# A nanobody against a helical face of a barstar domain

A binder that meets the outside of a helix must cover exposed hydrocarbon while accommodating the charged groups scattered through it. Burying nonpolar surface is generally favorable, but taking water away from a carboxylate is costly unless new partners replace it. The site here poses this problem with a mixture of aliphatic, aromatic and acidic side chains. It belongs to a barstar (barnase inhibitor) domain-containing protein from Planctomycetota.

Target sequence: MLIRIDARRLTDAAGLHATLSEVLGFPAGYGKNLDALVDCLTHLDDPKAGMTKVHVLPGQVALLVIDHLTGKSAKEAAQVTALLDAVAFVNWRRLEKGQPPVLAVAYDHG

Starting nanobody: QVQLVESGGGSVQAGGSLRLSCAASGRPISTFKMAWFRQAPGKERENVAVIMRSDVLTYYAESVKGRFTISRDNAKNTVYLQMNSLKPEDTAVYYCAATSTVDNVPIGPGEVDYWGQGTQVTVSS

Predicted starting complex, target first:
Amino acid sequence: MLIRIDARRLTDAAGLHATLSEVLGFPAGYGKNLDALVDCLTHLDDPKAGMTKVHVLPGQVALLVIDHLTGKSAKEAAQVTALLDAVAFVNWRRLEKGQPPVLAVAYDHG
Amino acid sequence: QVQLVESGGGSVQAGGSLRLSCAASGRPISTFKMAWFRQAPGKERENVAVIMRSDVLTYYAESVKGRFTISRDNAKNTVYLQMNSLKPEDTAVYYCAATSTVDNVPIGPGEVDYWGQGTQVTVSS
């Protein structure tokens, strides 16, 4: 599963959460914070949780590809950092519960 | 280069509280995953708390969950450990630590880039 994230939208926290909500289909009432993001992403392999419209099969990993990353903006860097930390946290929580990791991130800046 | 200097250690009776501070210089702590470790006499150094670069994401060792809180102030370049409901088994030297490239949440000592000198915490019964 390959999911593209447009770094041109990663200018602030609102942009990060709007982008991920759109590409993954987060539910109405999504909290728009890192804890809510971790909760939604933790359930990518569980359609019955109702946390996303995009899913992976059990044991599969969703690859988040960050396009248009410049590496030249502190605002961009802050949002990419937040996303990377959230991904690390999701995978760690799952592994602690004996569940396989569910996310990877790929990016290229130029 | 980064220097980490801990303060706020001391002696306290069981049930008491202490707040440790770790003042950093050289580079902004916002670029690091920051942690507190502790080492009791005759024991291995253990990771007790981690704060990710995104301040809301934190880890605590089971032995300190609900009693300890890690936090940071990027403007002051300082990391804190609030320790409440202290027990004699919390007696140790506490070390501040920084790492820049770790995807893990709990940190092993070998993954640390910069260590502080440590501050003694003694909890008497």

None of these binders has been made or tested, and all structures and binding effects are computed. Numbering runs sequentially along each chain, with no antibody scheme.

At the start, the binder's CDR2 loop gathers around the target's D85. M52, R53, S54 and L57 all lie against it, R53 and S54 hydrogen-bond to it, and R53 adds a salt bridge. R53 also reaches the target's T81, and L57 its F89. The target's W92 meets Y59 of CDR2 and P106 of CDR3, while the binder's V105 spans F89 and W92. Each step makes substitutions in the baseline, the best design so far, which is initially this nanobody.

## M52S + T58I

M52S + T58I is flagged as probably far looser than the baseline. In CDR2, M52 lies against the target's D85 and T58 only grazes F89. Serine gives up most of methionine's nonpolar reach, while isoleucine replaces a hydroxyl with more hydrocarbon. The variant has no reliably modelled binding position, and the loss cannot be assigned to either substitution.

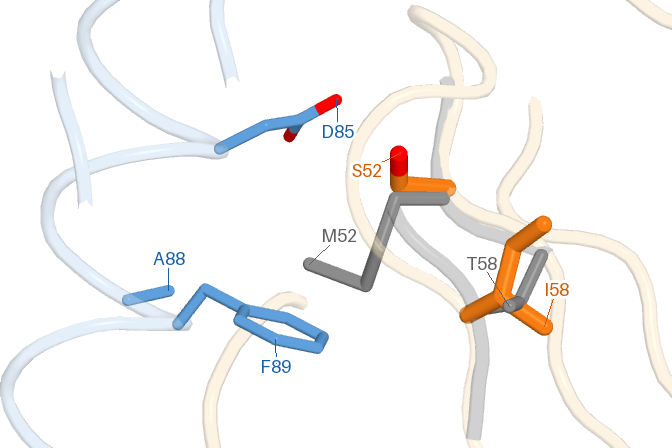
M52S + T58I, overlaid on the earlier design's pose near D85, A88 and F89, with old side chains gray, new ones orange and target residues blue. These views use one predicted model apiece and draw its polar contacts as dashes; some don't hold up in repeat predictions, and the text doesn't count them.

## R53Q + P106Q

In terms of predicted binding, R53Q + P106Q is a large setback from the baseline. Glutamine cannot reproduce R53's salt bridge to the target's D85, and at 106 it puts a polar amide where proline's ring meets W92. Both loops change at once, and no credible complex emerges to show which matters more.

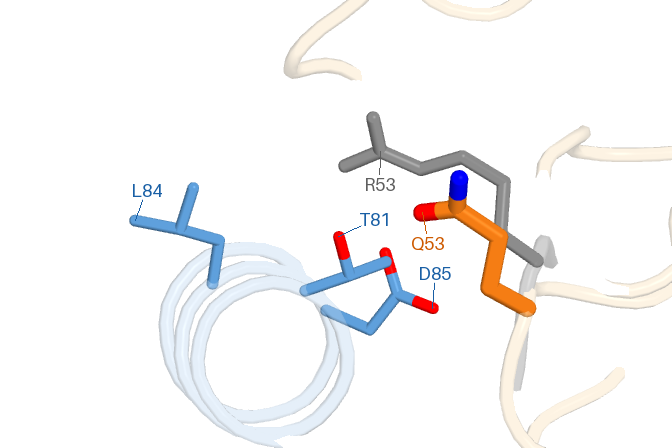
R53Q near the target's T81, L84 and D85.

## P106F

P106F seems, in the model, to diminish affinity. Proline rests against the target's W92, whereas phenylalanine only brushes it. Aromatic rings can associate well, but only at a suitable distance and angle. The larger ring may fit poorly here, or the loop may miss proline's backbone constraint.

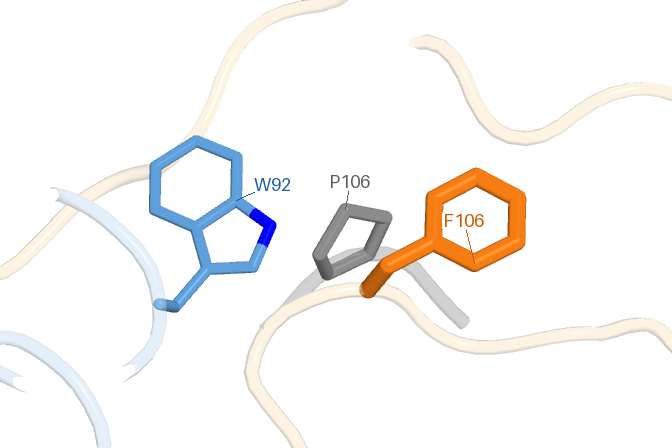
P106F beside the target's W92.

## D103L

With D103L in place, the binder is predicted to roughly match the baseline. Aspartate and leucine at this CDR3 position both make only glancing contact with the target's A88, and the binder's S54 loses its packing against D85. A hydrophobic side chain presumably gains little while it covers so little of the target. The substitution is not kept.

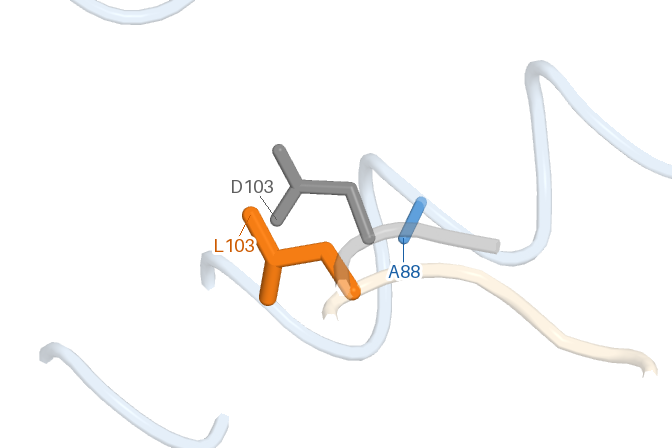
D103L near the target's A88.

## T99V

Under T99V, computed binding is worse. Neither side chain at this CDR3 position touches the target consistently, so contacts do not explain the result. Valine has nearly threonine's shape but lacks its hydroxyl, which may help organize the loop.

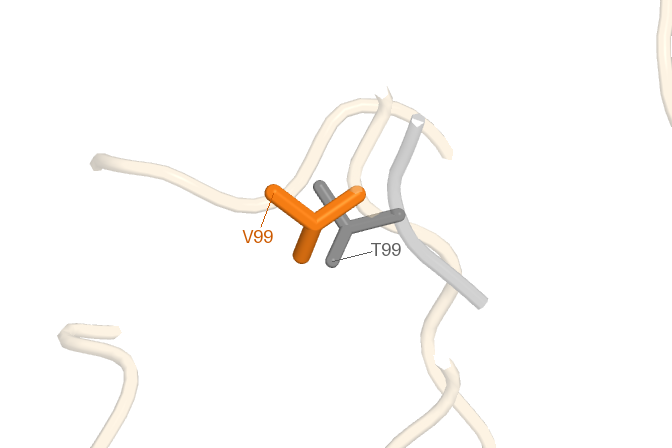
T99V, with no target residue close enough to be drawn.

## R53N

All told, the R53N variant is expected to bind the target much more weakly. Arginine stretches along the target's T81 and D85 and offers the carboxylate a positive charge. Asparagine is shorter and neutral, and the model finds no dependable placement for the variant. Being polar appears insufficient at this position.

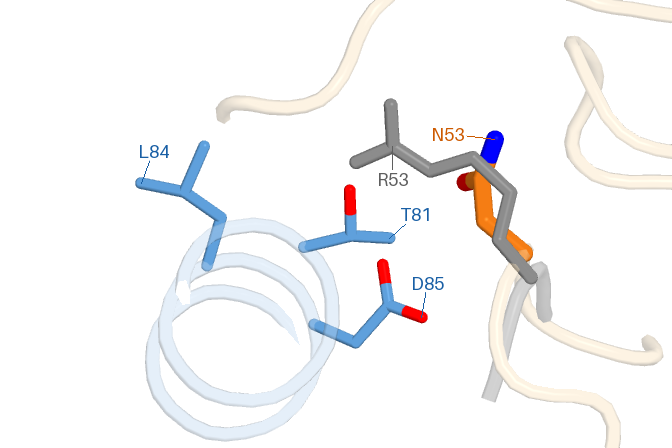
R53N near the target's T81, L84 and D85.

## D103A

D103A is flagged as probably indistinguishable from the baseline. Alanine skims the target's A88 just as aspartate does. Taken with the leucine result, this suggests that the binder's carboxylate contributes little. The baseline is unchanged.

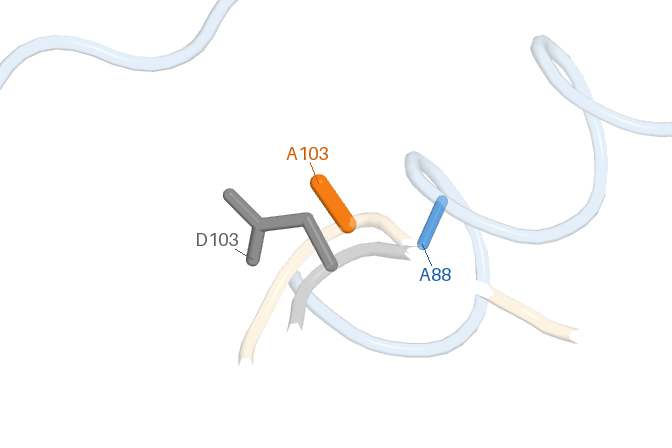
D103A near the target's A88.

## R53A

For predicted binding, R53A falls far behind the baseline. A methyl group replaces the side chain that covers the target's T81 and pairs with D85, and the complex is no longer modelled with confidence. Alanine retains a backbone capable of hydrogen bonding, so the loss points to arginine's side chain. Its length, its charge or both may matter, since asparagine and alanine each remove the two together.

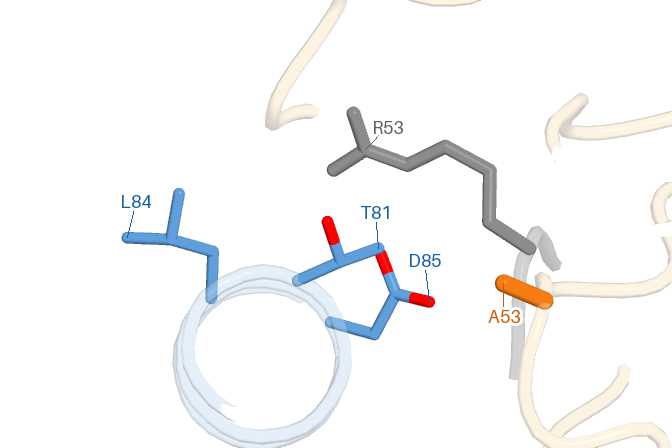
R53A near the target's T81, L84 and D85.

## L57R + T58I

L57R + T58I seems to reduce modelled affinity sharply. L57 fits against the target's D85 and F89, with T58 at the fringe of F89. Arginine might be expected to suit the nearby acid, but it also brings a long, strongly hydrated side chain into a largely nonpolar spot. No convincing bound arrangement results. Because T58I comes with it, arginine cannot be singled out as the cause.

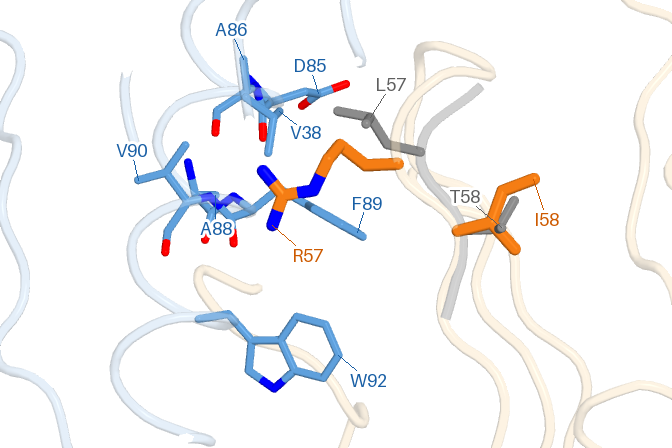
L57R + T58I, overlaid on the earlier design's pose near the target's V38, D85, A86, F89 and W92.

## D55G

With D55G in place, the binder is predicted to outperform the baseline. Neither residue at this CDR2 position has a lasting contact with the target, but the neighbors shift. M52 gains the target's F89, S54 gains A82 and L57 gains L34, while R53 and S54 lose their packing against D85.

Glycine allows backbone angles that other residues disfavor, which may let the loop settle onto more nonpolar surface. Removing a negative charge from a loop that faces an acid may also help. D55G enters the baseline.

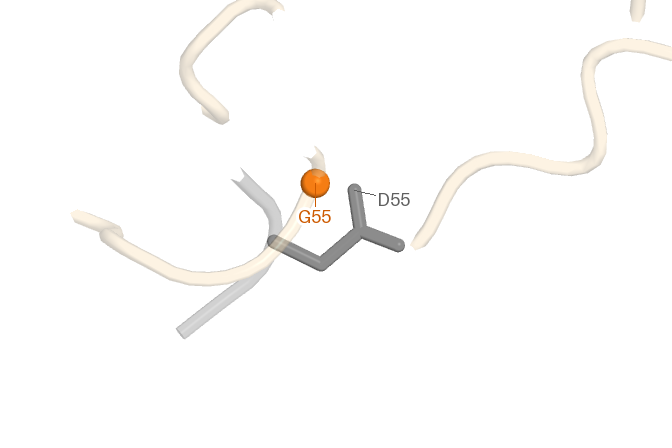
D55G, with no target residue near enough to be shown.

## T58F + Y59N

Under T58F + Y59N, predicted binding is much worse. Y59 lays an aromatic ring against the target's W92, a surface that asparagine cannot supply. Phenylalanine meanwhile adds bulk where T58 scarcely reaches F89. With no trustworthy model of this complex, lost ring contact and added crowding both remain possible explanations.

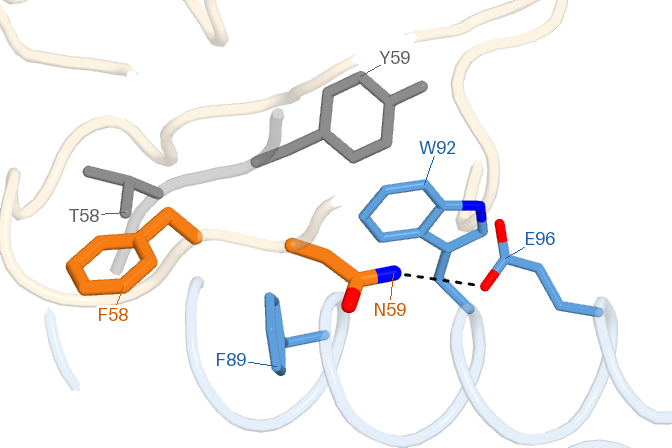
T58F + Y59N near the target's F89, W92 and E96.

## D103Y + P106V

Overall, the D103Y + P106V variant is computed to bind about as well as the baseline. Tyrosine, for all its size, makes the same marginal contact with the target's A88 as aspartate. Valine preserves proline's contact with W92, although the binder's V105 loses a contact that it has with A88 in the baseline. The contrast with P106F suggests that a compact side chain suits 106 better than a large ring. Neither substitution is kept.

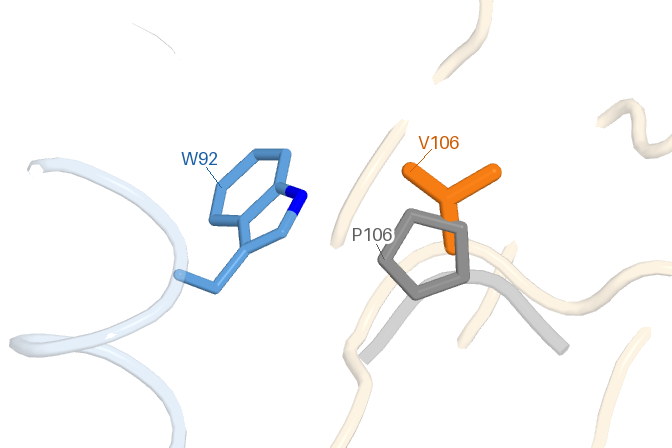
P106V beside the target's W92.

## T58V + V105E

T58V + V105E is flagged as probably much looser than the baseline. The binder's V105 nestles among the target's A88, F89 and W92, where a glutamate would probably lose water without finding a positive partner. The model cannot place the variant securely. Charge burial is a plausible cause, but T58V, at the edge of F89, is not tested separately.

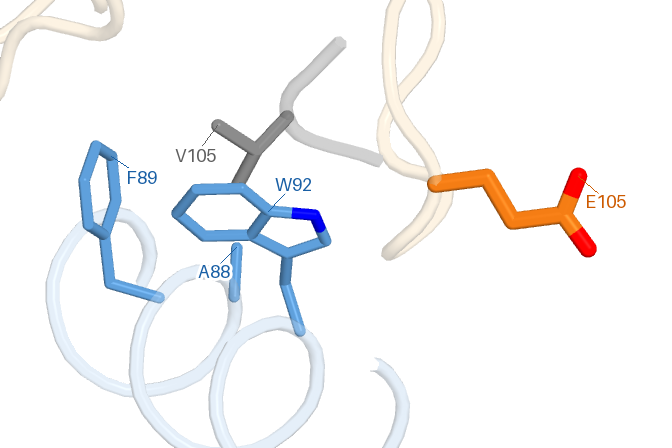
T58V + V105E, overlaid on the earlier design's pose near the target's A88, F89 and W92.

## D103L + I107T

In predicted binding, D103L + I107T is an improvement over the baseline. Where D103 only skims the target's A88, leucine now lies against V87. T107 meets W92, which I107 does not steadily reach, while the binder's P106 loses W92 and V105 loses A88.

This exchange suggests that CDR3 sits differently on the helix. D103L alone made no clear difference earlier, so its new contact may depend on T107, on G55 or on both. The pair enters the baseline together.

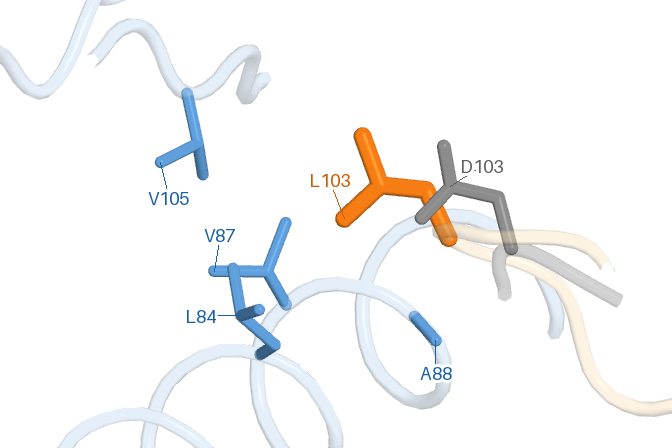
D103L near the target's L84, V87 and A88.

## N104T + G108R

N104T + G108R seems to enhance affinity in the model. In CDR3, threonine at 104 remains as peripheral to the target's A88 as asparagine. G108 has no regular contact, but arginine reaches the target's E96 and forms a salt bridge. Elsewhere, L103 extends to L84, V105 regains A88, and T107 hydrogen-bonds to W92.

The new charge pair is an attractive explanation, although threonine's branched side chain could also help shape the loop. Their contributions are not separated, and both join the baseline.

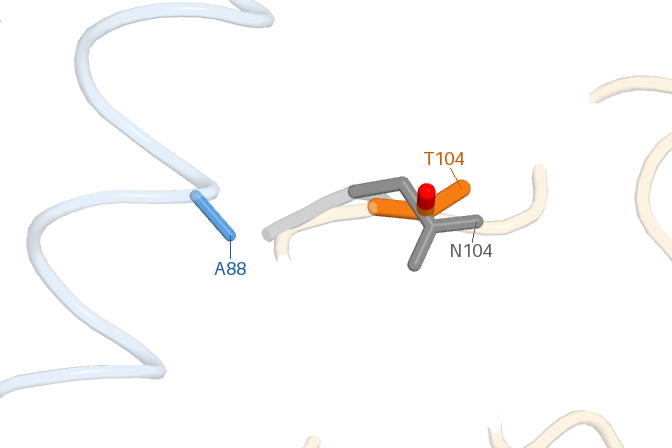
N104T near the target's A88.

## L57V

With L57V in place, the binder is predicted to fall well short of the baseline. L57 by now touches the target's L34, V38, D85, A86 and F89, whereas valine, one carbon shorter, keeps only D85 and F89. The binder's M52 also loses F89, and L103 loses L84 and V87. Leucine's reach therefore appears to help seat both loops, and hydrophobicity alone does not replace it. L57 is retained.

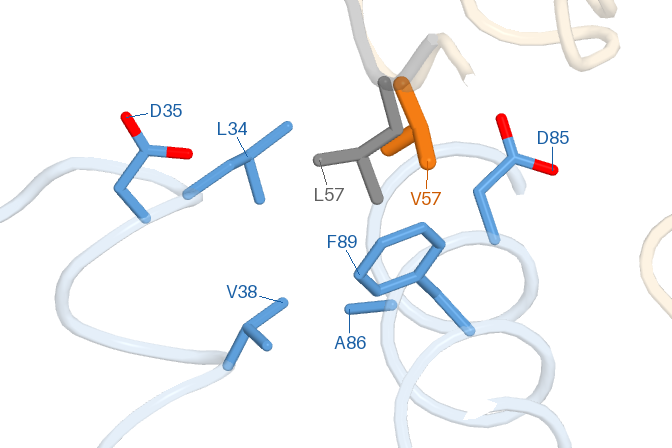
L57V among the target's L34, V38, D85, A86 and F89.

## What this target wants from a binder

The best design carries D55G + D103L + N104T + I107T + G108R. It is predicted to bind far better than the starting nanobody, with a confidently modelled interface.

Final nanobody: QVQLVESGGGSVQAGGSLRLSCAASGRPISTFKMAWFRQAPGKERENVAVIMRSGVLTYYAESVKGRFTISRDNAKNTVYLQMNSLKPEDTAVYYCAATSTVLTVPTRPGEVDYWGQGTQVTVSS

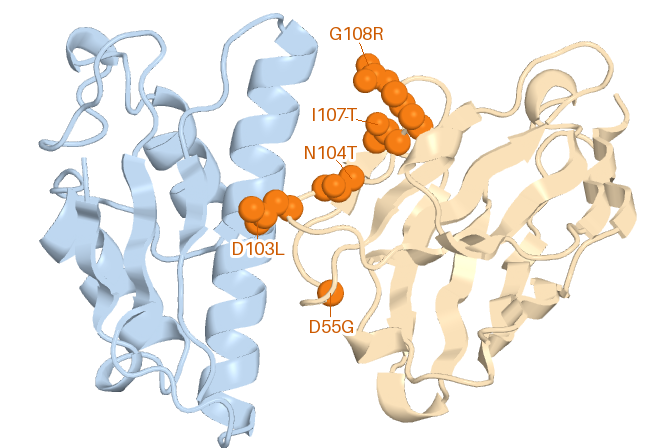
The final complex, with the target pale blue, the binder pale orange and side chains that differ from the start as orange spheres.

In CDR2, the predictions favor leucine at 57, long enough to reach the target's L34 and V38, with V56 and M52 extending the nonpolar cover over L34 and F89. The target's D85 takes hydrogen bonds from the R53 backbone and from S54. Arginine is favored at 53, where it lies along T81, although its initial salt bridge is absent from the final interface. Glycine is preferred to aspartate at 55.

Along the rest of the helix, the favored design sets L103 against the target's L84 and V87, and V105 against A88, F89 and W92. The aromatic Y59 and the small, hydrogen-bonding T107 also meet W92, and the positively charged R108 pairs with E96. Support for these choices comes from modelled contacts and paired substitutions, so their individual worth is less certain.

The predictions argue against shortening L57, putting a short neutral residue at 53, placing phenylalanine at 106, or exchanging T99 for valine. Charges at 57 or 105, small polar replacements for M52 or Y59, and changes to T58 also warrant caution, though each appears only in combination. Overall, they favor nonpolar side chains that fit the helical face closely, with polar partners for the acids at either end.